Designing a small helical binder for a MoaD/ThiS family protein

The target, a MoaD/ThiS family protein from the Terrabacteria group, presents nonpolar side chains mixed with arginines and acidic groups, many on loops. A binder must cover the greasy surface without stranding those charges. All structures and effects here come from computer modelling, and none has been confirmed by experiment.

Target sequence: MAQFRIPGPLRRLSDGQVTVPVEAADLASAIDALDARYPGFRDRLLDEKGELRQFVNVYVNDEDVRLGAGLRAKVGSDDEIAIVPAVAGGTGAISPSVRQRGFRHLNNPGFCTVATPGINSRQWGDAG

Starting three-helix binder: QSITKQDVAKRMFEIWSEAVDRTDKRKKVTKVMEEIYNKLLKANDEESYRKVLEEFIKRIEEILN

Folding the sequences together gives this model.
Amino acid sequence: MAQFRIPGPLRRLSDGQVTVPVEAADLASAIDALDARYPGFRDRLLDEKGELRQFVNVYVNDEDVRLGAGLRAKVGSDDEIAIVPAVAGGTGAISPSVRQRGFRHLNNPGFCTVATPGINSRQWGDAG
Amino acid sequence: QSITKQDVAKRMFEIWSEAVDRTDKRKKVTKVMEEIYNKLLKANDEESYRKVLEEFIKRIEEILN
Repeated sequence: MAQFRIPGPLRRLSDGQVTVPVEAADLASAIDALDARYPGFRDRLLDEKGELRQFVNVYVNDEDVRLGAGLRAKVGSDDEIAIVPAVAGGTGAISPSVRQRGFRHLNNPGFCTVATPGINSRQWGDAG
Repeated sequence: QSITKQDVAKRMFEIWSEAVDRTDKRKKVTKVMEEIYNKLLKANDEESYRKVLEEFIKRIEEILN
């Protein structure tokens, strides 16, 4: 099975799972399989036209799919599919393998505080 | 410890992901995400990163309310 690697900001959708195994032949089918198991992933990864969102990168075995077949990129057994919120640099030169093993950027599993009901009008925490 | 562009990008992505479940104005929320993400790419210091995040939160709250 291929393995999705779920970034911290999306782990609520996967019930805290860091990796999610899927059976699929290509990236498009893999995303559908992920969403069928954990609803909400397709909407975060793909826009209304069915294309990857500009602020999300996907790597199959450390290769940015946009540099190849995109959503038609083939996916096989033991392949790793990394979902990476696109970060500063925006060039596609950033490889997820550099930091993926630790996957702790600020030594904080949740960099953010999700808005708490009943906490003032900001809803998303105070940015200062 | 200072914040980085990556810290802000991750926070914006998390906020955006939650916001799309809480409103029927998903196109508006996503347009704000795209617009502010482009501002983040141009920012080059910690104060700019904080201002970008503050603007993002304000814009999202305006749409949700």

Each variant is made from, and compared with, the reference: the best design so far, initially the starting binder. Replacements always belong to the binder.

1. What comes of D7E, T30D and E61N, when D7 touches target L106, T30 meets F55 and E61 grazes the W124 region? Predicted binding is essentially unchanged. D30 forms a salt bridge with target R53 while E7 and N61 have no steady partners, so gains and losses may cancel.

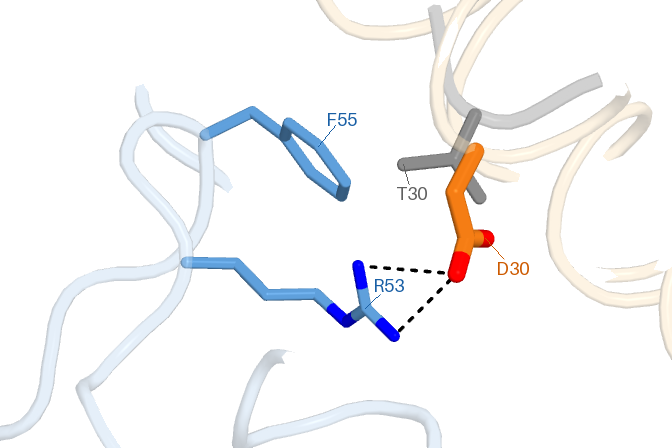
T30D near target R53 and F55, with the old side chain gray, the new one orange and target residues blue. These views use one predicted model apiece and draw its polar contacts as dashes; the description keeps to bonds found in a majority of the models.

2. Binder F13 nestles among target P9, L10, F55, V56 and P85, while V8 and E61 have little or no contact. How do V8L, F13E and E61D fare? They are predicted to diminish binding sharply. No reliable complex emerges, plausibly because glutamate is costly to bury in a nonpolar pocket.

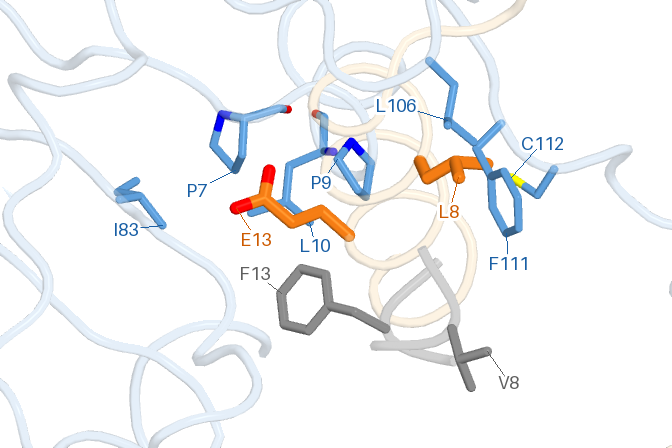
F13E and V8L laid onto the reference pose, near target P9, L10 and L106.

3. What about D7E, W16Y and E18I? D7 touches target L106, W16 lies against R44, R53 and F55, and E18 pairs with R12 beside W124. Modelled binding holds steady. E7 moves to target F111 and C112, Y16 keeps R44 and F55, and I18 keeps W124, suggesting that a smaller aromatic ring can serve at 16.

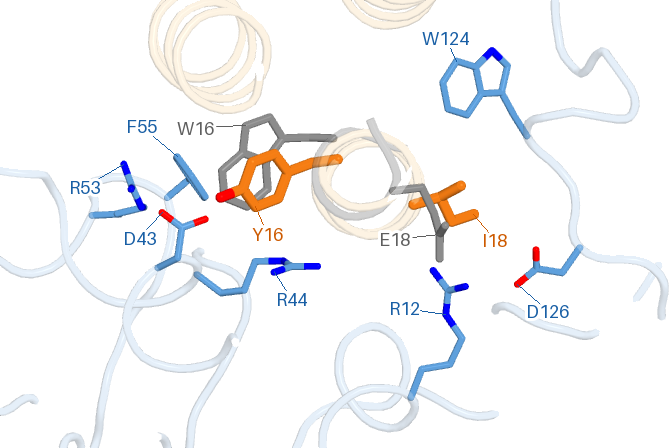
W16Y and E18I near target R12, R44, F55 and W124.

4. Binder I15 touches target W124, and W16 spans R44, R53 and F55. What follows from I15V and W16N? A large predicted drop in binding. The complex cannot be placed reliably, perhaps because asparagine lacks the broad face that tryptophan and tyrosine share.

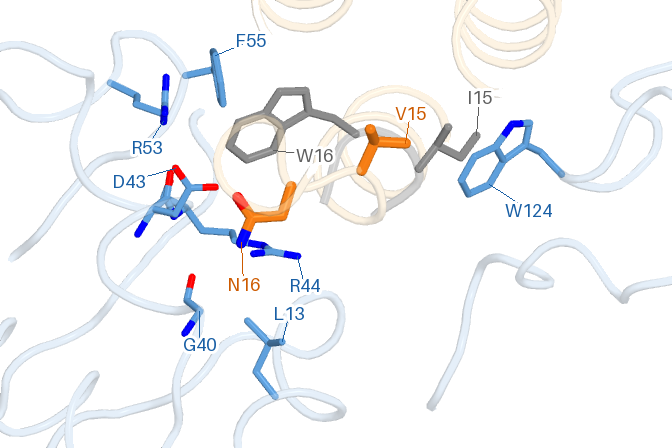
W16N and I15V laid onto the reference pose, near target R44, F55 and W124.

5. How do R26W and E34G behave, given that R26 pairs with target D43 and E34 rests on F55? They leave predicted binding about level. W26 still touches target D43 and G34 only skims Q54 and F55, so neither original side chain appears essential.

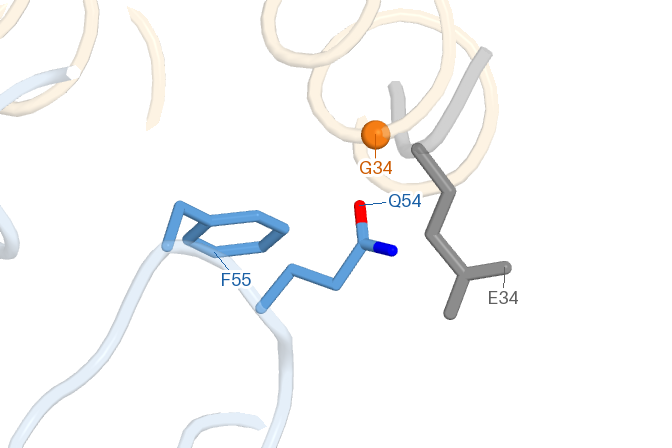
E34G beside target Q54 and F55.

6. Binder R22 brushes target A115, and T30 touches F55. What do R22M and T30I do? The pair is predicted to diminish binding. M22 has no steady partner, and I30 turns to target R53, which it cannot pair with as aspartate did. Either replacement could be responsible.

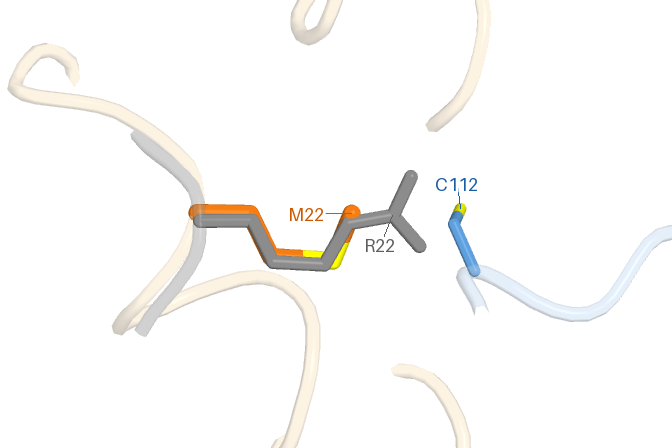
R22M near target C112, with the old binder laid onto the new pose.

7. With E14 against target P9 and M33 against F55, what is the effect of E14Q and M33F? Binding is predicted to diminish. Both residues keep their partners as the binder moves, so the contacts leave the loss unexplained.

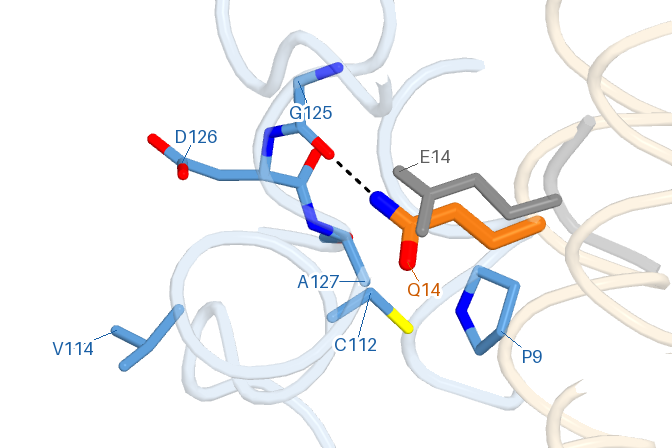
E14Q near target P9, V114 and D126.

8. Binder R11 touches target F111 and hydrogen-bonds to the W124 backbone, S17 hydrogen-bonds to R44, and L64 touches W124. Where do R11F, S17D and L64N lead? To diminished binding, in the prediction. F11 and N64 lose their contacts, while D17 pairs with target R44 but also presses on L10, possibly an awkward neighbor for a charge.

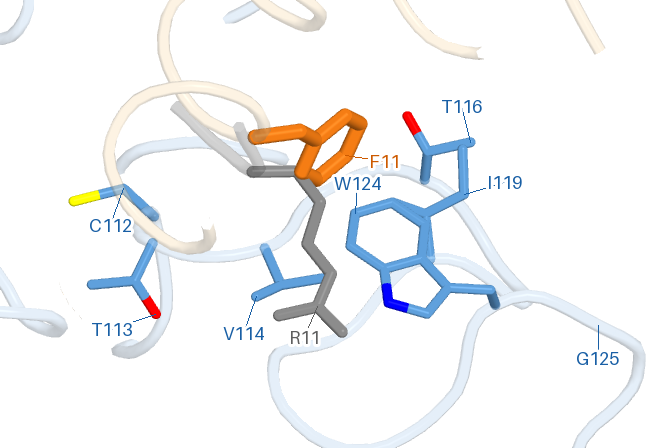
R11F near target C112, I119 and W124.

9. What happens with E14M, I15P and S17N, whose original residues meet target P9, W124 and R44 respectively? Predicted binding falls steeply, and no trustworthy complex forms. Proline is a likely cause, since it interrupts backbone hydrogen bonding within the binder's first helix.

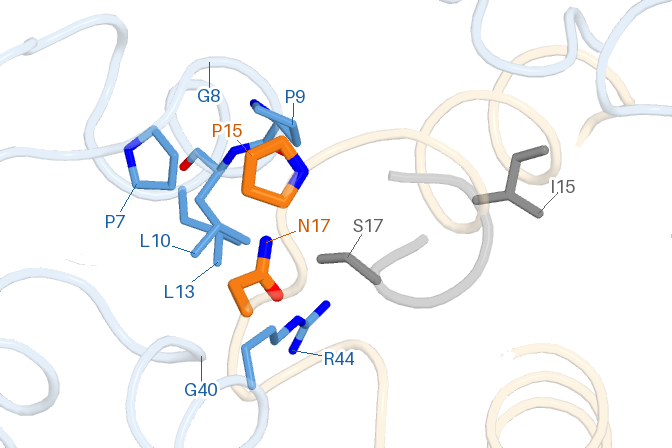
S17N and I15P laid onto the reference pose, near target P9, L10 and R44.

10. Binder D21 pairs with target R44, while Y37 touches F55 and A86 and hydrogen-bonds to the A86 backbone. How do D21N and Y37E compare? They are expected to diminish binding. N21 only grazes target R12 and R44, and E37 lies against Q54, F55 and V87. The lost salt bridge and a charge on nonpolar surface may both cost something.

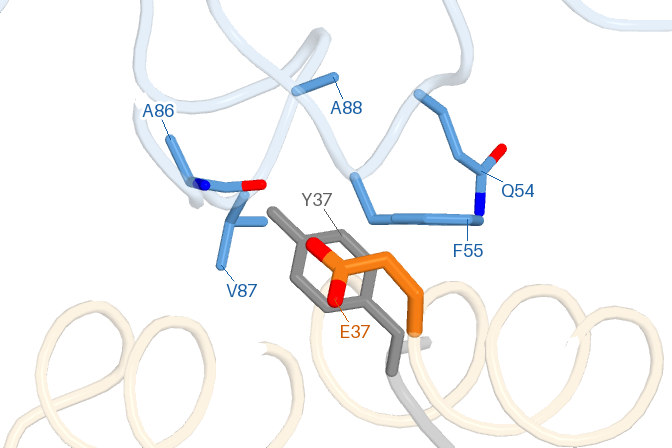
Y37E near target Q54, F55, A86 and V87.

11. What do Q6G and K10Y bring, where Q6 touches target V87 and K10 brushes H105? A predicted boost in binding makes this variant the reference. G6 scarcely reaches target V87, but Y10 settles against P9, P85 and F103. Rings sit well against prolines, which probably helps, though the glycine may contribute too.

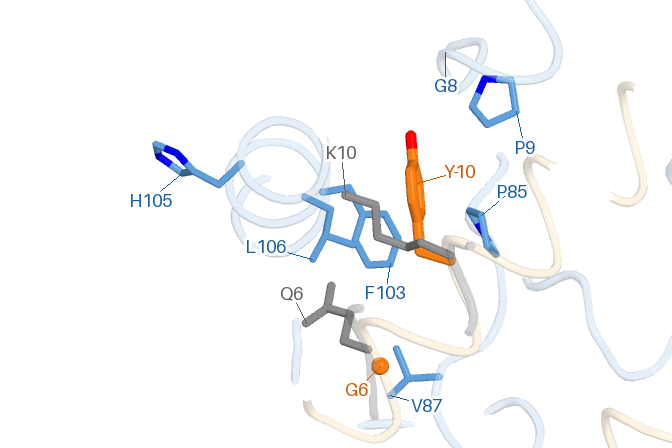
K10Y and Q6G near target P9, P85, V87 and F103.

12. Binder M33 touches target F55, and Y37 now meets Q54, F55 and A86. What results from M33A and Y37F? The model predicts greatly diminished binding. Both still reach target F55, and F37 keeps A86 but loses Q54. Thinner packing at 33 or the missing polar group at 37 could explain it.

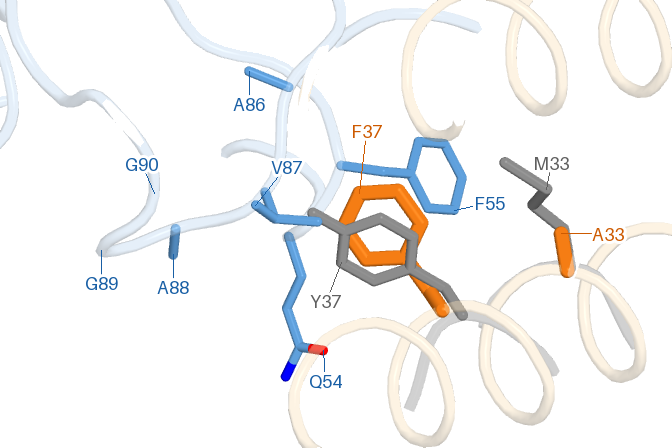
Y37F and M33A near target Q54, F55 and A86.

13. How does the binder respond to A9E, R11K and E14R, when A9 touches target V87, R11 meets F111 and W124, and E14 meets P9? Its predicted binding diminishes. E9 adds hydrogen bonds to the target A86 and V87 backbone, and R14 keeps P9, but K11 loses W124 and binder Y10 leaves F103. The new bonds may not repay the disturbed packing.

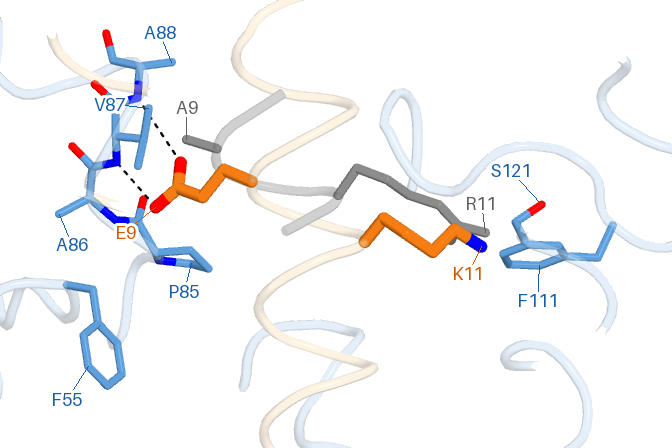
R11K and A9E near target A86, V87 and F111.

14. Binder R11 lies against target F111 and W124, and Y37 against Q54, F55 and A86. What of R11M and Y37H? Together they are predicted to boost binding, and both enter the reference. M11 merely skims target F111, H37 keeps all three partners, and binder T30 regains F55. A compact polar ring may suit this loop edge, although neither replacement is tested alone.

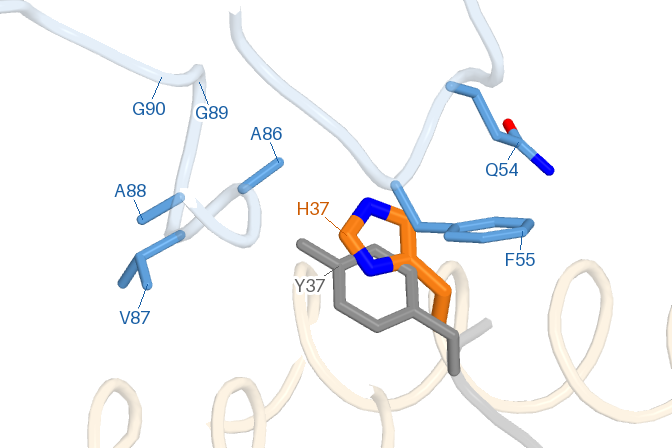
Y37H near target Q54, F55 and A86.

15. What changes with D7E, F13M and K27R? D7 and K27 have no steady partners, while F13 fills the pocket of target P9, L10, F55, V56 and P85. The computed effect is a boost in binding, and all three are carried forward. M13 keeps target P9, L10 and P85, R27 forms a salt bridge with E48, and E7 grazes F103 and R104. The new charge pair or a more flexible pocket filler may be responsible, as D7E also appeared in two neutral variants.

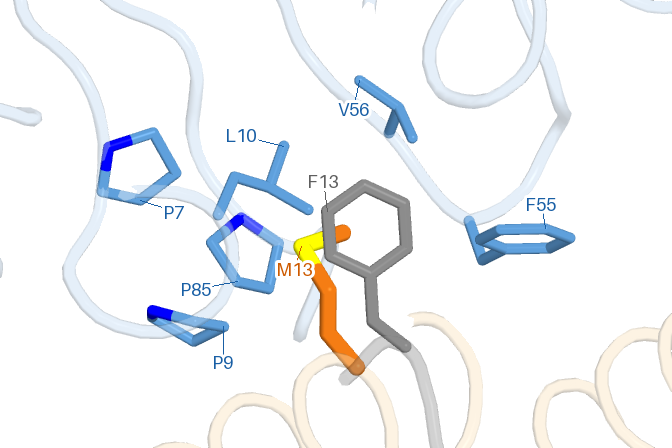
F13M among target P9, L10, F55, V56 and P85.

16. Binder L41 touches target A88 and G89, whereas binder E55 has no steady contact. How do L41M and E55D perform? No real change in binding is predicted. M41 moves to target V87 and A88 and D55 remains unpartnered, an apparently even trade.

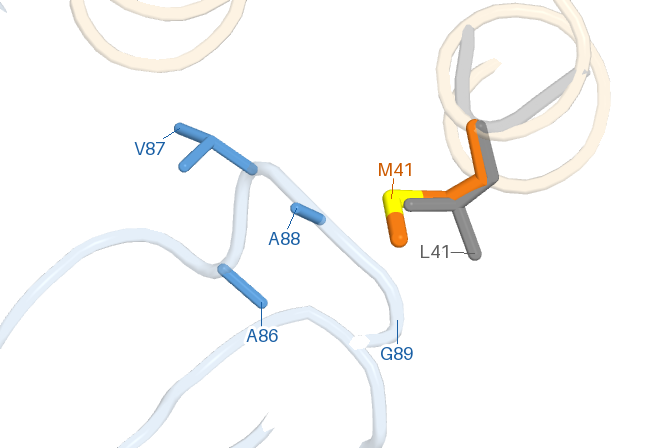
L41M near target V87, A88 and G89, with the old binder laid onto the new pose.

17. And E18I with L41M, where E18 meets target R12 and W124 and L41 meets A88 and G89? Predicted binding stays about the same. I18 only brushes target R12, and M41 again touches V87 and A88. As in variant 3, the salt bridge at 18 seems dispensable.

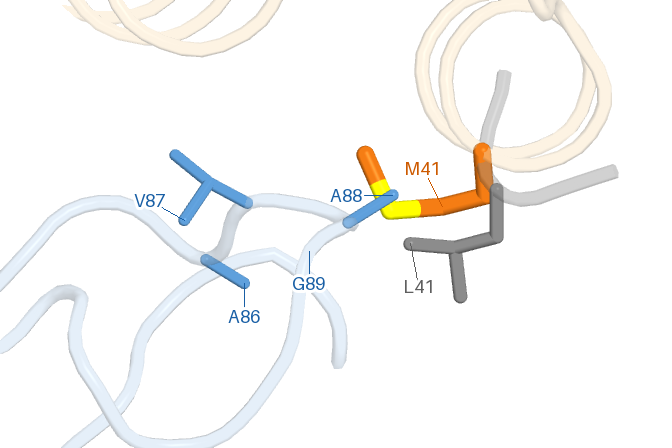
L41M beside target A86, V87, A88 and G89.

18. Binder M11 now touches target L106, D21 pairs with R12 and R44, and M33 meets F55. What is the result of M11K, D21E and M33W? Binding is predicted to diminish severely, with no dependable complex to inspect. Every variant altering M33 has lost ground, hinting at a close fit there, but the added charge at 11 or longer acid at 21 could also matter.

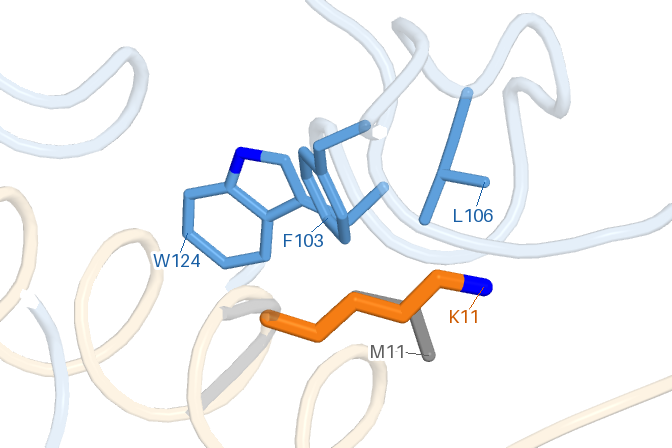
M11K laid onto the reference pose, near target F103, L106 and W124.

19. What do E7R and Y10F do, when E7 grazes target F103 and R104 and Y10 contacts P9, P85, R99 and F103? They markedly diminish predicted binding. R7 has no steady partner, F10 keeps only target P9, and binder T30 and H37 lose F55 and A86 respectively. The tyrosine hydroxyl may help seat the ring, or R7 may be repelled by target arginines.

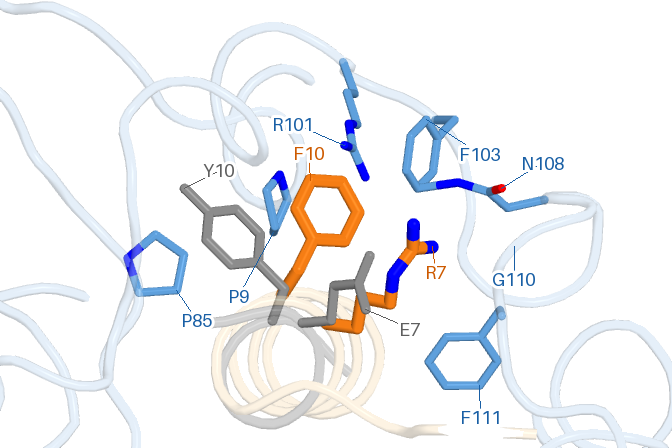
Y10F and E7R near target P9, P85, R101 and F103.

The best design is variant 15, which carries Q6G, D7E, K10Y, R11M, F13M, K27R and Y37H and is predicted to bind far better than the starting binder.

Final sequence: QSITKGEVAYMMMEIWSEAVDRTDKRRKVTKVMEEIHNKLLKANDEESYRKVLEEFIKRIEEILN

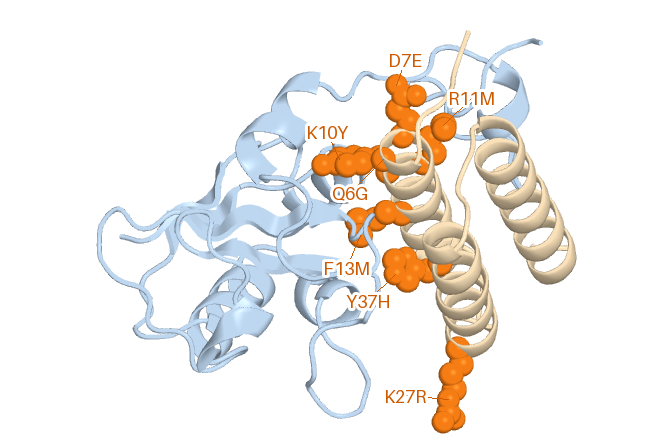
The final complex, with the target pale blue, the binder pale orange and side chains that differ from the start as orange spheres.

What does this target want? Because replacements came in groups, each preference is an inference. On the binder's first helix, the predictions favor tyrosine at 10 and a nonpolar residue such as methionine at 13, together covering target P9, L10 and P85. They favor methionine at 11 near target L106, an aromatic ring at 16 against R44 and F55, serine at 17 to hydrogen-bond with R44, and aspartate at 21 to pair with R12 and R44.

On the second helix, they favor arginine at 27 facing target E48, methionine at 33 against F55, and a ring with a polar group at 37, histidine in the best design. Binder positions 18, 26, 34 and 41 appear more forgiving. The predictions argue against a charge at 13, proline within the first helix, a small polar residue at 16, resizing 33, and stripping the polar group from the ring at 10 or 37.